Client: The target is a DUF1801 domain-containing protein from Weeksellaceae: MSTITTQQVSQLQTICSGKFRDREERLEAISEMVGFHIESIKDLSEMQAGELIYFFNTGKPIDHSAWGFFDKRNSQHKTVLSLCHTLGWVQEDKPQFVDLHRLGGFLKSDKSPVKMPLKDMSRVQVSKLIYVLQNITNSKFK

The starting design is a 66-residue minibinder: MTKEELIKEAEKVLKEAKKYPNLAKRFRALEKQYQAVKNSKNPSYQELERLKRLIRKSRLYLRAVQ

Predicted complex (target, then binder):
Amino acid sequence: MSTITTQQVSQLQTICSGKFRDREERLEAISEMVGFHIESIKDLSEMQAGELIYFFNTGKPIDHSAWGFFDKRNSQHKTVLSLCHTLGWVQEDKPQFVDLHRLGGFLKSDKSPVKMPLKDMSRVQVSKLIYVLQNITNSKFK
Amino acid sequence: MTKEELIKEAEKVLKEAKKYPNLAKRFRALEKQYQAVKNSKNPSYQELERLKRLIRKSRLYLRAVQ
Repeated sequence: MSTITTQQVSQLQTICSGKFRDREERLEAISEMVGFHIESIKDLSEMQAGELIYFFNTGKPIDHSAWGFFDKRNSQHKTVLSLCHTLGWVQEDKPQFVDLHRLGGFLKSDKSPVKMPLKDMSRVQVSKLIYVLQNITNSKFK
Repeated sequence: MTKEELIKEAEKVLKEAKKYPNLAKRFRALEKQYQAVKNSKNPSYQELERLKRLIRKSRLYLRAVQ
């Protein structure tokens, strides 16, 4: 797992200079764009930082939803989606549906045990993901 | 903020958002909530607060690309 580089931190700080009022607003904006909450730019992986820098430089939006695409007939994928519902990772305008951008953003983050699209994961890899999501759910609601 | 103030702010953001059709998905929730509040005689506190939150999120996206 590759963490954000010092160069990427510097690039993001330079790019964000003048765009946002303060550090809190900057982190709020970045969290919205990458699809999961961060409390520091250093919470980003090298991959996420690269995608964010590309977005800032080109205007092409980050869309992590492809990483969250699932097979409706796969029982493990259904379990992943059920955990996402429990976590509140739902579309703001259609809360009966999981927000696949949010799931995809998680899969790209340091907190994911497997950094690949859900549909590409083996059964063992999905089991690892389910275990981690289950632990997050249990910690949040205990 | 009042209903009328929030409607005016949402309209400003949505007008600016039209310049960025590649971000249309990011503004869809705002458009939907704006229409719901605009068409409601007495929108609830929760509906107004959701509109306010969506306006802020959308502005952050606009600042990011401008």

What is the site like?

Consultant: All structures and binding effects here are computed predictions, not measurements. The binder's third helix lies across a hydrophobic patch formed by target Met33, Phe55 and Phe56, while its basic residues meet target Glu25, Glu28, Glu32 and Glu92. Its second helix and the preceding loop reach the target loop around Pro61. Each mutant is made from, and compared with, the best binder so far, called the reference.

Client: If we change Arg63 to Lys, do we lose affinity?

Consultant: No, we are predicted to gain it. This third-helix position keeps its salt bridge to target Glu25 and its contact with target Phe20. Lysine also rests against that glutamate, and binder Tyr61 gains contact with target Phe55, so the shorter cation may fit more snugly. This becomes the reference.

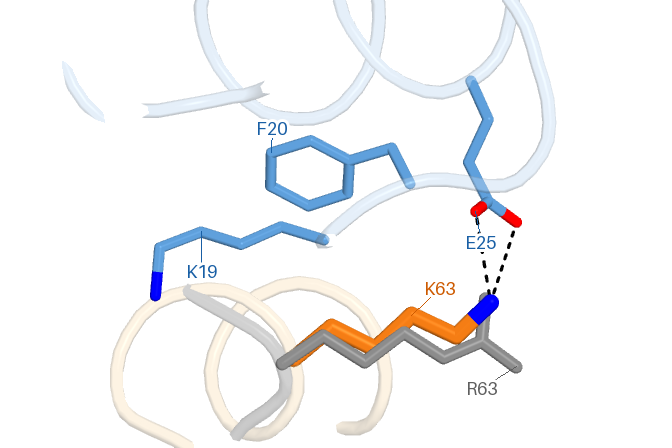
Arg63 to Lys beside target Lys19, Phe20 and Glu25, with the old side chain gray, the new one orange and target residues blue. Here and below, any dashes link polar atoms that lie close in one sampled model; the text counts only contacts that most of the models share.

Client: Any binding penalty from Leu48 to Lys with Tyr61 to Leu?

Consultant: Yes, a predicted penalty. Position 48, also in the third helix, has no stable target contact either way. Leu61 keeps target Phe55 but loses target Glu32 and Met33. That suggests a cause, though this pair alone cannot separate the substitutions.

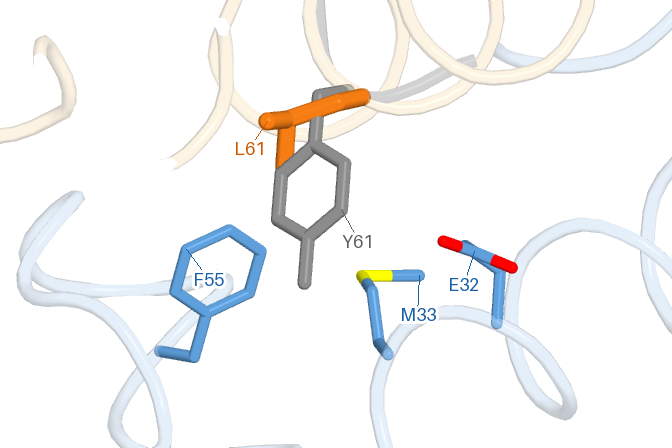
Tyr61 to Leu beside target Glu32, Met33 and Phe55.

Client: Explain what Val65 to Trp does to binding.

Consultant: It greatly impairs predicted binding. Valine, at the end of the third helix, sits against target Phe55, whereas the mutant cannot be placed reliably. The indole may be too bulky there.

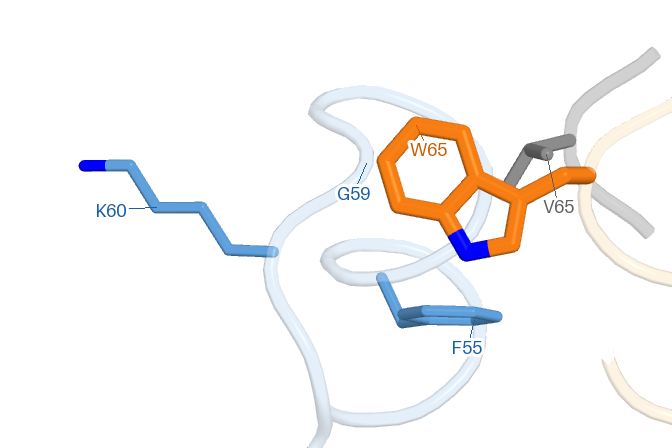
Val65 to Trp near target Phe55, Gly59 and Lys60.

Client: Say what Ala64 to Gln does to the interaction.

Consultant: It loosens the modelled interaction greatly. Alanine nestles against target Met33, Phe55 and Phe56, and its backbone hydrogen-bonds to target Lys19. Glutamine leaves the binding position uncertain, and a longer, polar side chain probably suits this hydrophobic spot poorly.

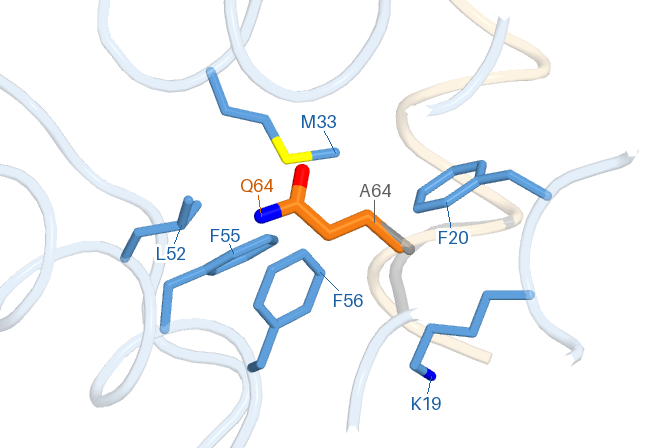
Ala64 to Gln, laid onto the reference pose, among target Met33, Phe55 and Phe56.

Client: Where does the Ala64 to Trp mutant stand relative to the reference?

Consultant: Far behind in predicted binding. No dependable arrangement replaces alanine's close fit. Tryptophan is largely hydrophobic, which suggests that size matters as well as polarity.

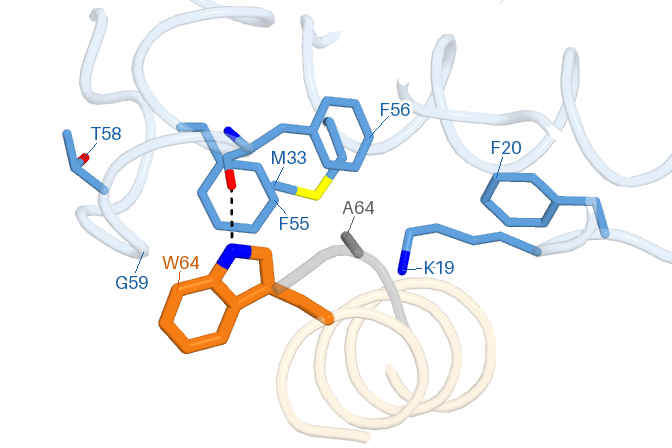
Ala64 to Trp near target Phe20, Met33, Phe55 and Phe56.

Client: If we change Ala64 to Met, do we lose affinity?

Consultant: Yes, predicted affinity falls, though less than with glutamine or tryptophan. A flexible, nonpolar chain may be easier to accommodate in alanine's place, but the geometry is too uncertain to confirm that.

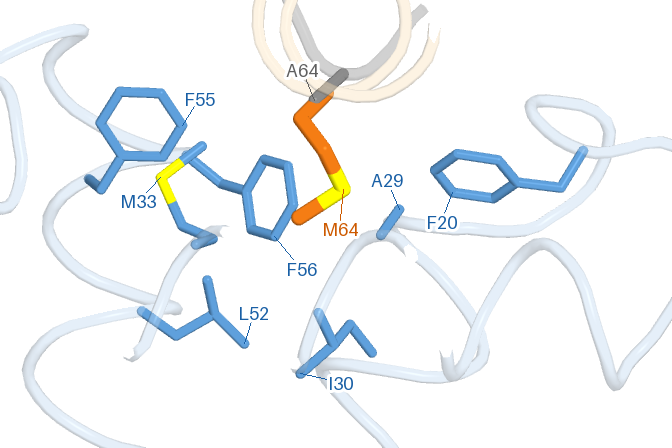
Ala64 to Met near target Ala29, Met33, Phe55 and Phe56.

Client: Any penalty from Tyr61 to Arg with Lys63 to Phe?

Consultant: Yes, a large predicted one, with no trustworthy model of the complex. The pair removes both the ring lying on the target's hydrophobic patch and the charge paired with target Glu25. Either loss could matter.

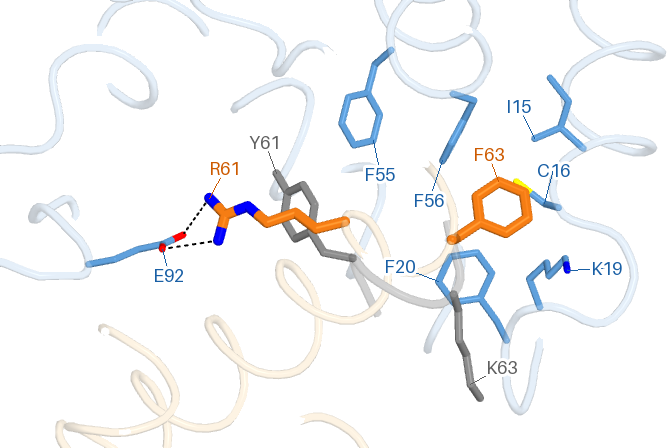
Tyr61 to Arg and Lys63 to Phe, with target Phe20, Phe55, Phe56 and Glu92.

Client: Explain what Lys63 to Glu does to binding.

Consultant: It is predicted to impair binding severely. Lysine pairs with target Glu25, which a glutamate would probably repel. That is an inference, since the mutant's placement is unresolved.

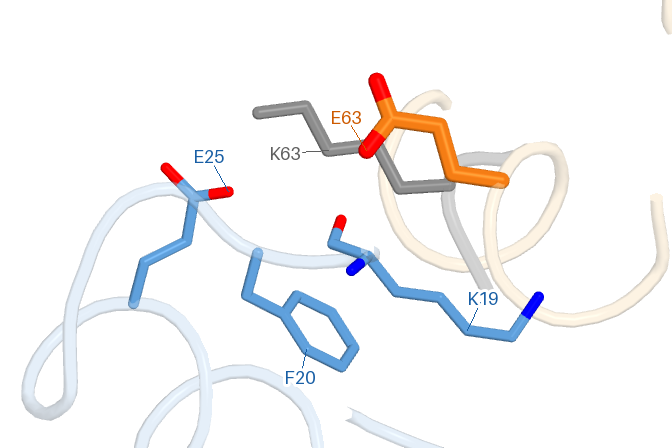
Lys63 to Glu with target Lys19, Phe20 and Glu25.

Client: Say what Arg50 to Lys with Lys63 to Val does to the interaction.

Consultant: It loosens the predicted interaction. In the reference, third-helix Arg50 engages both the backbone and the carboxylate of target Glu92. Lysine keeps the charge with less reach, while Val63 cannot form a salt bridge to target Glu25. The new contacts are uncertain, and neither substitution can be singled out.

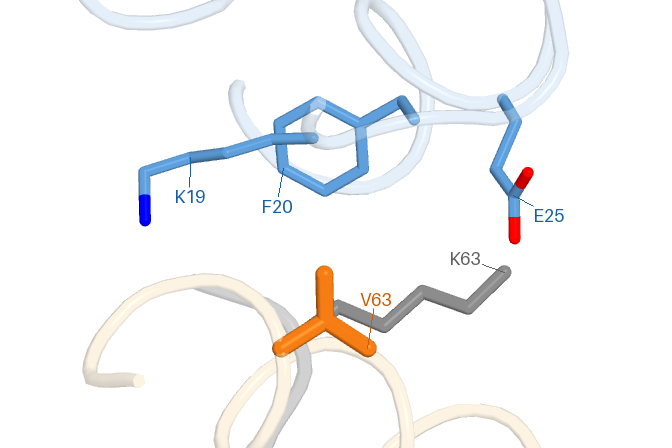
Lys63 to Val with target Lys19, Phe20 and Glu25.

Client: Where does Tyr61 to Leu stand on its own?

Consultant: Behind the reference in predicted binding. Tyrosine lies against target Glu32, Met33 and Phe55, while leucine only grazes the last two. Binder Lys63 also loses its packing against target Glu25. So this substitution is costly even without Lys48, probably because leucine cannot cover the ring's surface.

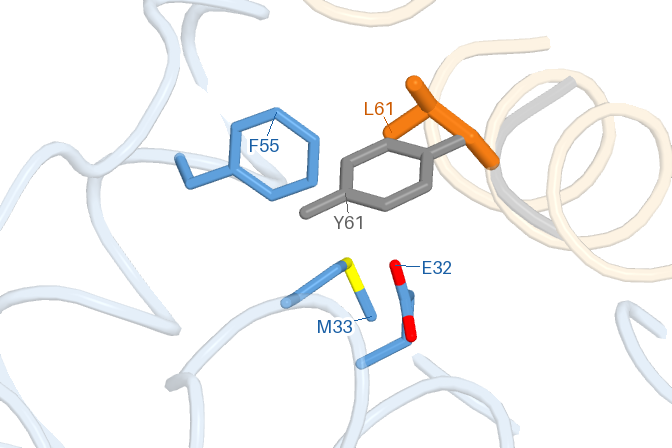
Tyr61 to Leu alone, beside target Glu32, Met33 and Phe55.

Client: If we change Gln33 to Met and Ala36 to Glu, do we lose affinity?

Consultant: No, we get a large predicted gain. Neither second-helix position had a stable target contact, and now binder Met33 merely brushes target Asp93 while Glu36 still has none. Elsewhere, binder Arg26 and Arg53 settle against target Pro61 and Glu92 respectively, and binder Asn22 loses its hydrogen bond to target Gly59. These small shifts do not explain so large a gain. Both substitutions enter the reference, with neither credited alone.

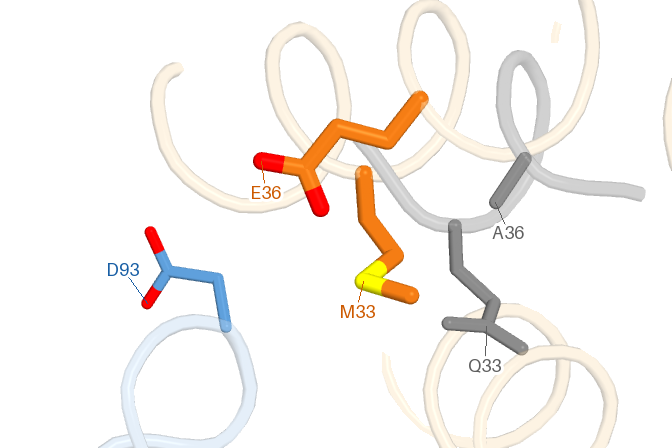
Gln33 to Met and Ala36 to Glu, with target Asp93.

Client: Any binding penalty from Arg50 to Gly?

Consultant: Yes, a penalty is predicted. In the current reference, arginine hydrogen-bonds to the backbone of target Glu92 and leans on target Pro95. Glycine loses both contacts and may also destabilize the helix.

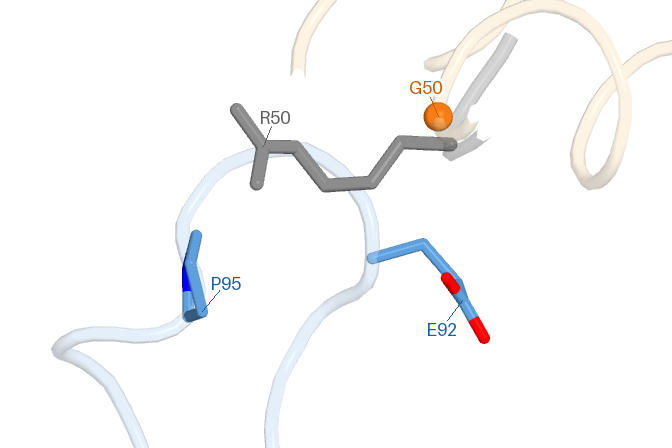
Arg50 to Gly beside target Glu92 and Pro95.

Client: Explain what Arg26 to Gln does to binding.

Consultant: It enhances predicted binding. This second-helix position stays against target Pro61 but gives up its hydrogen bond to the backbone of target Ile62, so the contacts do not account for the gain. Gln26 joins the reference.

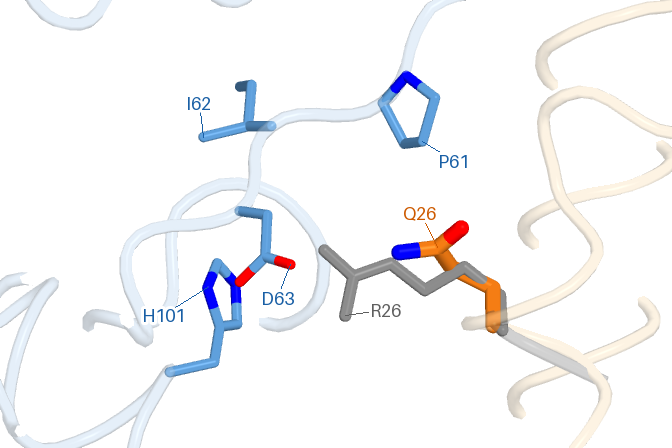
Arg26 to Gln near target Pro61, Ile62 and Asp63.

Client: Say what Asn22 to Leu does to the interaction.

Consultant: Nothing notable; the predicted interaction holds. The loop asparagine only skims target Gly59 and Pro61. Leucine sits more fully against that glycine, and binder Leu23 reaches target Phe55, without a clear benefit. The reference keeps Asn22.

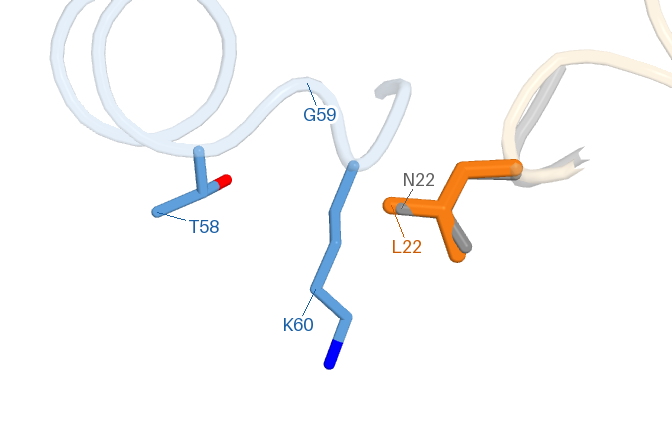
Asn22 to Leu near target Thr58, Gly59 and Lys60.

Client: Where does the Val65 to Tyr mutant stand?

Consultant: Far behind the reference, by prediction. Tyrosine meets target Gly59 in place of Phe55, and binder Tyr61 loses that phenylalanine too. Together with tryptophan, this suggests that large rings here disrupt the fit on the hydrophobic patch.

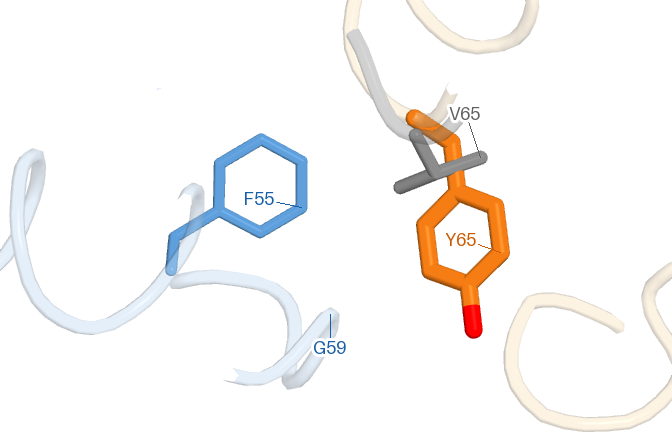
Val65 to Tyr with target Phe55 and Gly59.

Client: If we change Gln26 to Val and Ala64 to Leu, do we lose affinity?

Consultant: Yes, predicted affinity falls sharply, and no clear binding mode emerges. Gln26 had rested on target Pro61, and Ala64 on the hydrophobic patch. Crowding by leucine would fit the earlier results at 64, but Val26 may contribute.

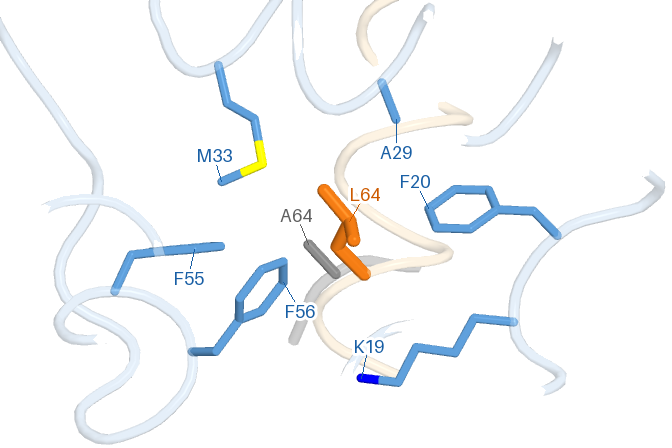
Ala64 to Leu near target Met33, Phe55 and Phe56.

Client: Any binding penalty from Gln66 to Thr?

Consultant: None predicted, and no bonus either. The binder's terminal residue makes only glancing contact with target Lys19 in both forms, so its side chain probably matters little. Gln66 stays.

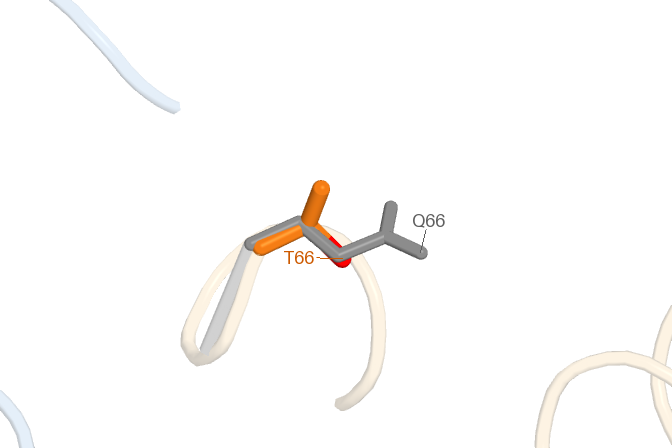
Gln66 to Thr, with no target residue close enough to be drawn.

Client: Explain what Gln26 to Asp with Arg53 to Lys does to binding.

Consultant: It strongly impairs predicted binding. Asp26 retains little contact with target Pro61, and third-helix Lys53 loses arginine's packing and salt bridge with target Glu92. Binder Lys57 also loses its bridge to target Glu32, although binder Asn22 regains its bond to target Gly59. Both an added acid near an acidic surface and a shorter cation could be responsible.

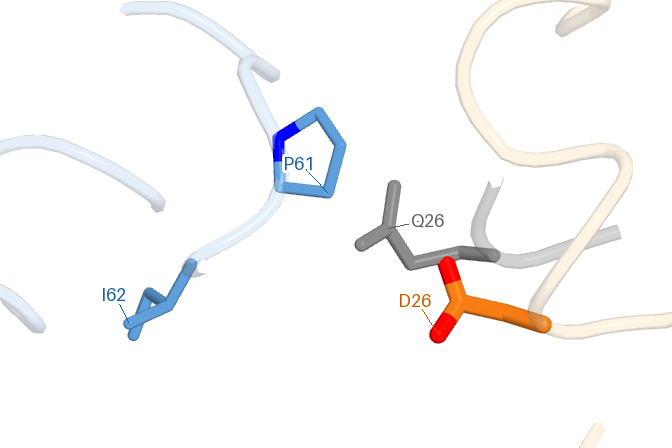
Gln26 to Asp beside target Pro61 and Ile62.

Client: Say what Ala64 to Pro does to the interaction.

Consultant: It loosens the predicted interaction greatly, leaving the binder's placement in doubt. Proline lacks the amide hydrogen used in helical bonding, so it may distort the turn that holds alanine against target Lys19 and the hydrophobic patch.

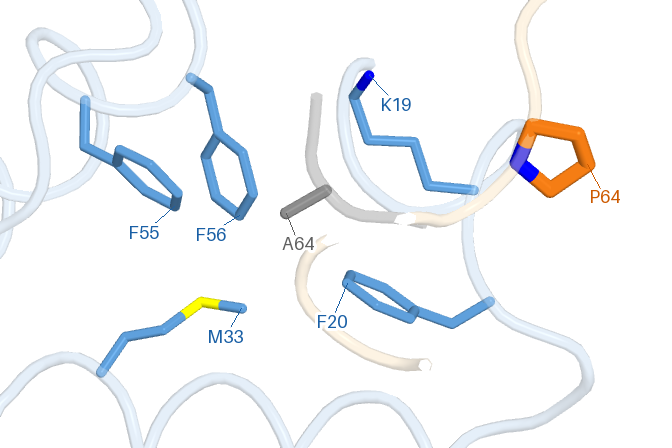
Ala64 to Pro, laid onto the reference pose, near target Lys19, Met33, Phe55 and Phe56.

Client: Which design is best overall?

Consultant: The one carrying Arg26 to Gln, Gln33 to Met, Ala36 to Glu and Arg63 to Lys, predicted to bind far better than the start: MTKEELIKEAEKVLKEAKKYPNLAKQFRALEKMYQEVKNSKNPSYQELERLKRLIRKSRLYLKAVQ

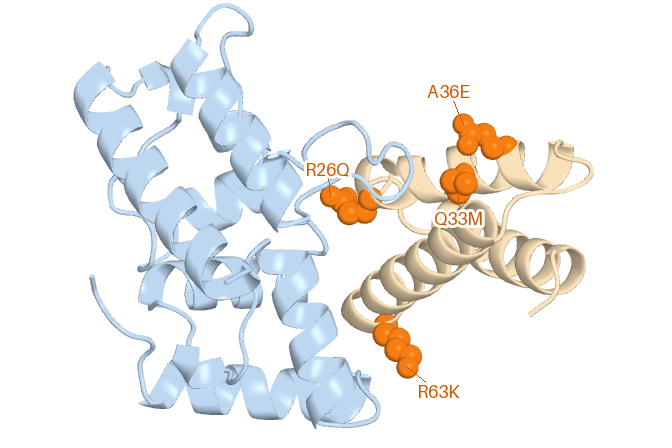
The final complex, with the target pale blue, the binder pale orange and side chains that differ from the start as orange spheres.

Client: What does this target want from a binder?

Consultant: The predictions favor a third helix with a closely fitting hydrophobic face and basic residues alongside. On the target's Met33, Phe55 and Phe56 patch, they favor a broad ring at binder position 61, tiny alanine at 64 and compact valine at 65. Nearby, binder Leu60 covers target Ala29.

For the charges, binder Lys63 pairs with target Glu25, and binder Arg50 and Arg53 hold target Glu92. Binder Arg56 and Lys57 also bridge to target glutamates, though they, like Leu60, were never varied. On the second helix, the predictions favor neutral Gln26 and the Met33 and Glu36 pair, for reasons the contacts leave open.

They argue against larger residues or proline at 64, large aromatics at 65, leucine at 61, an acid at 63 and glycine at 50.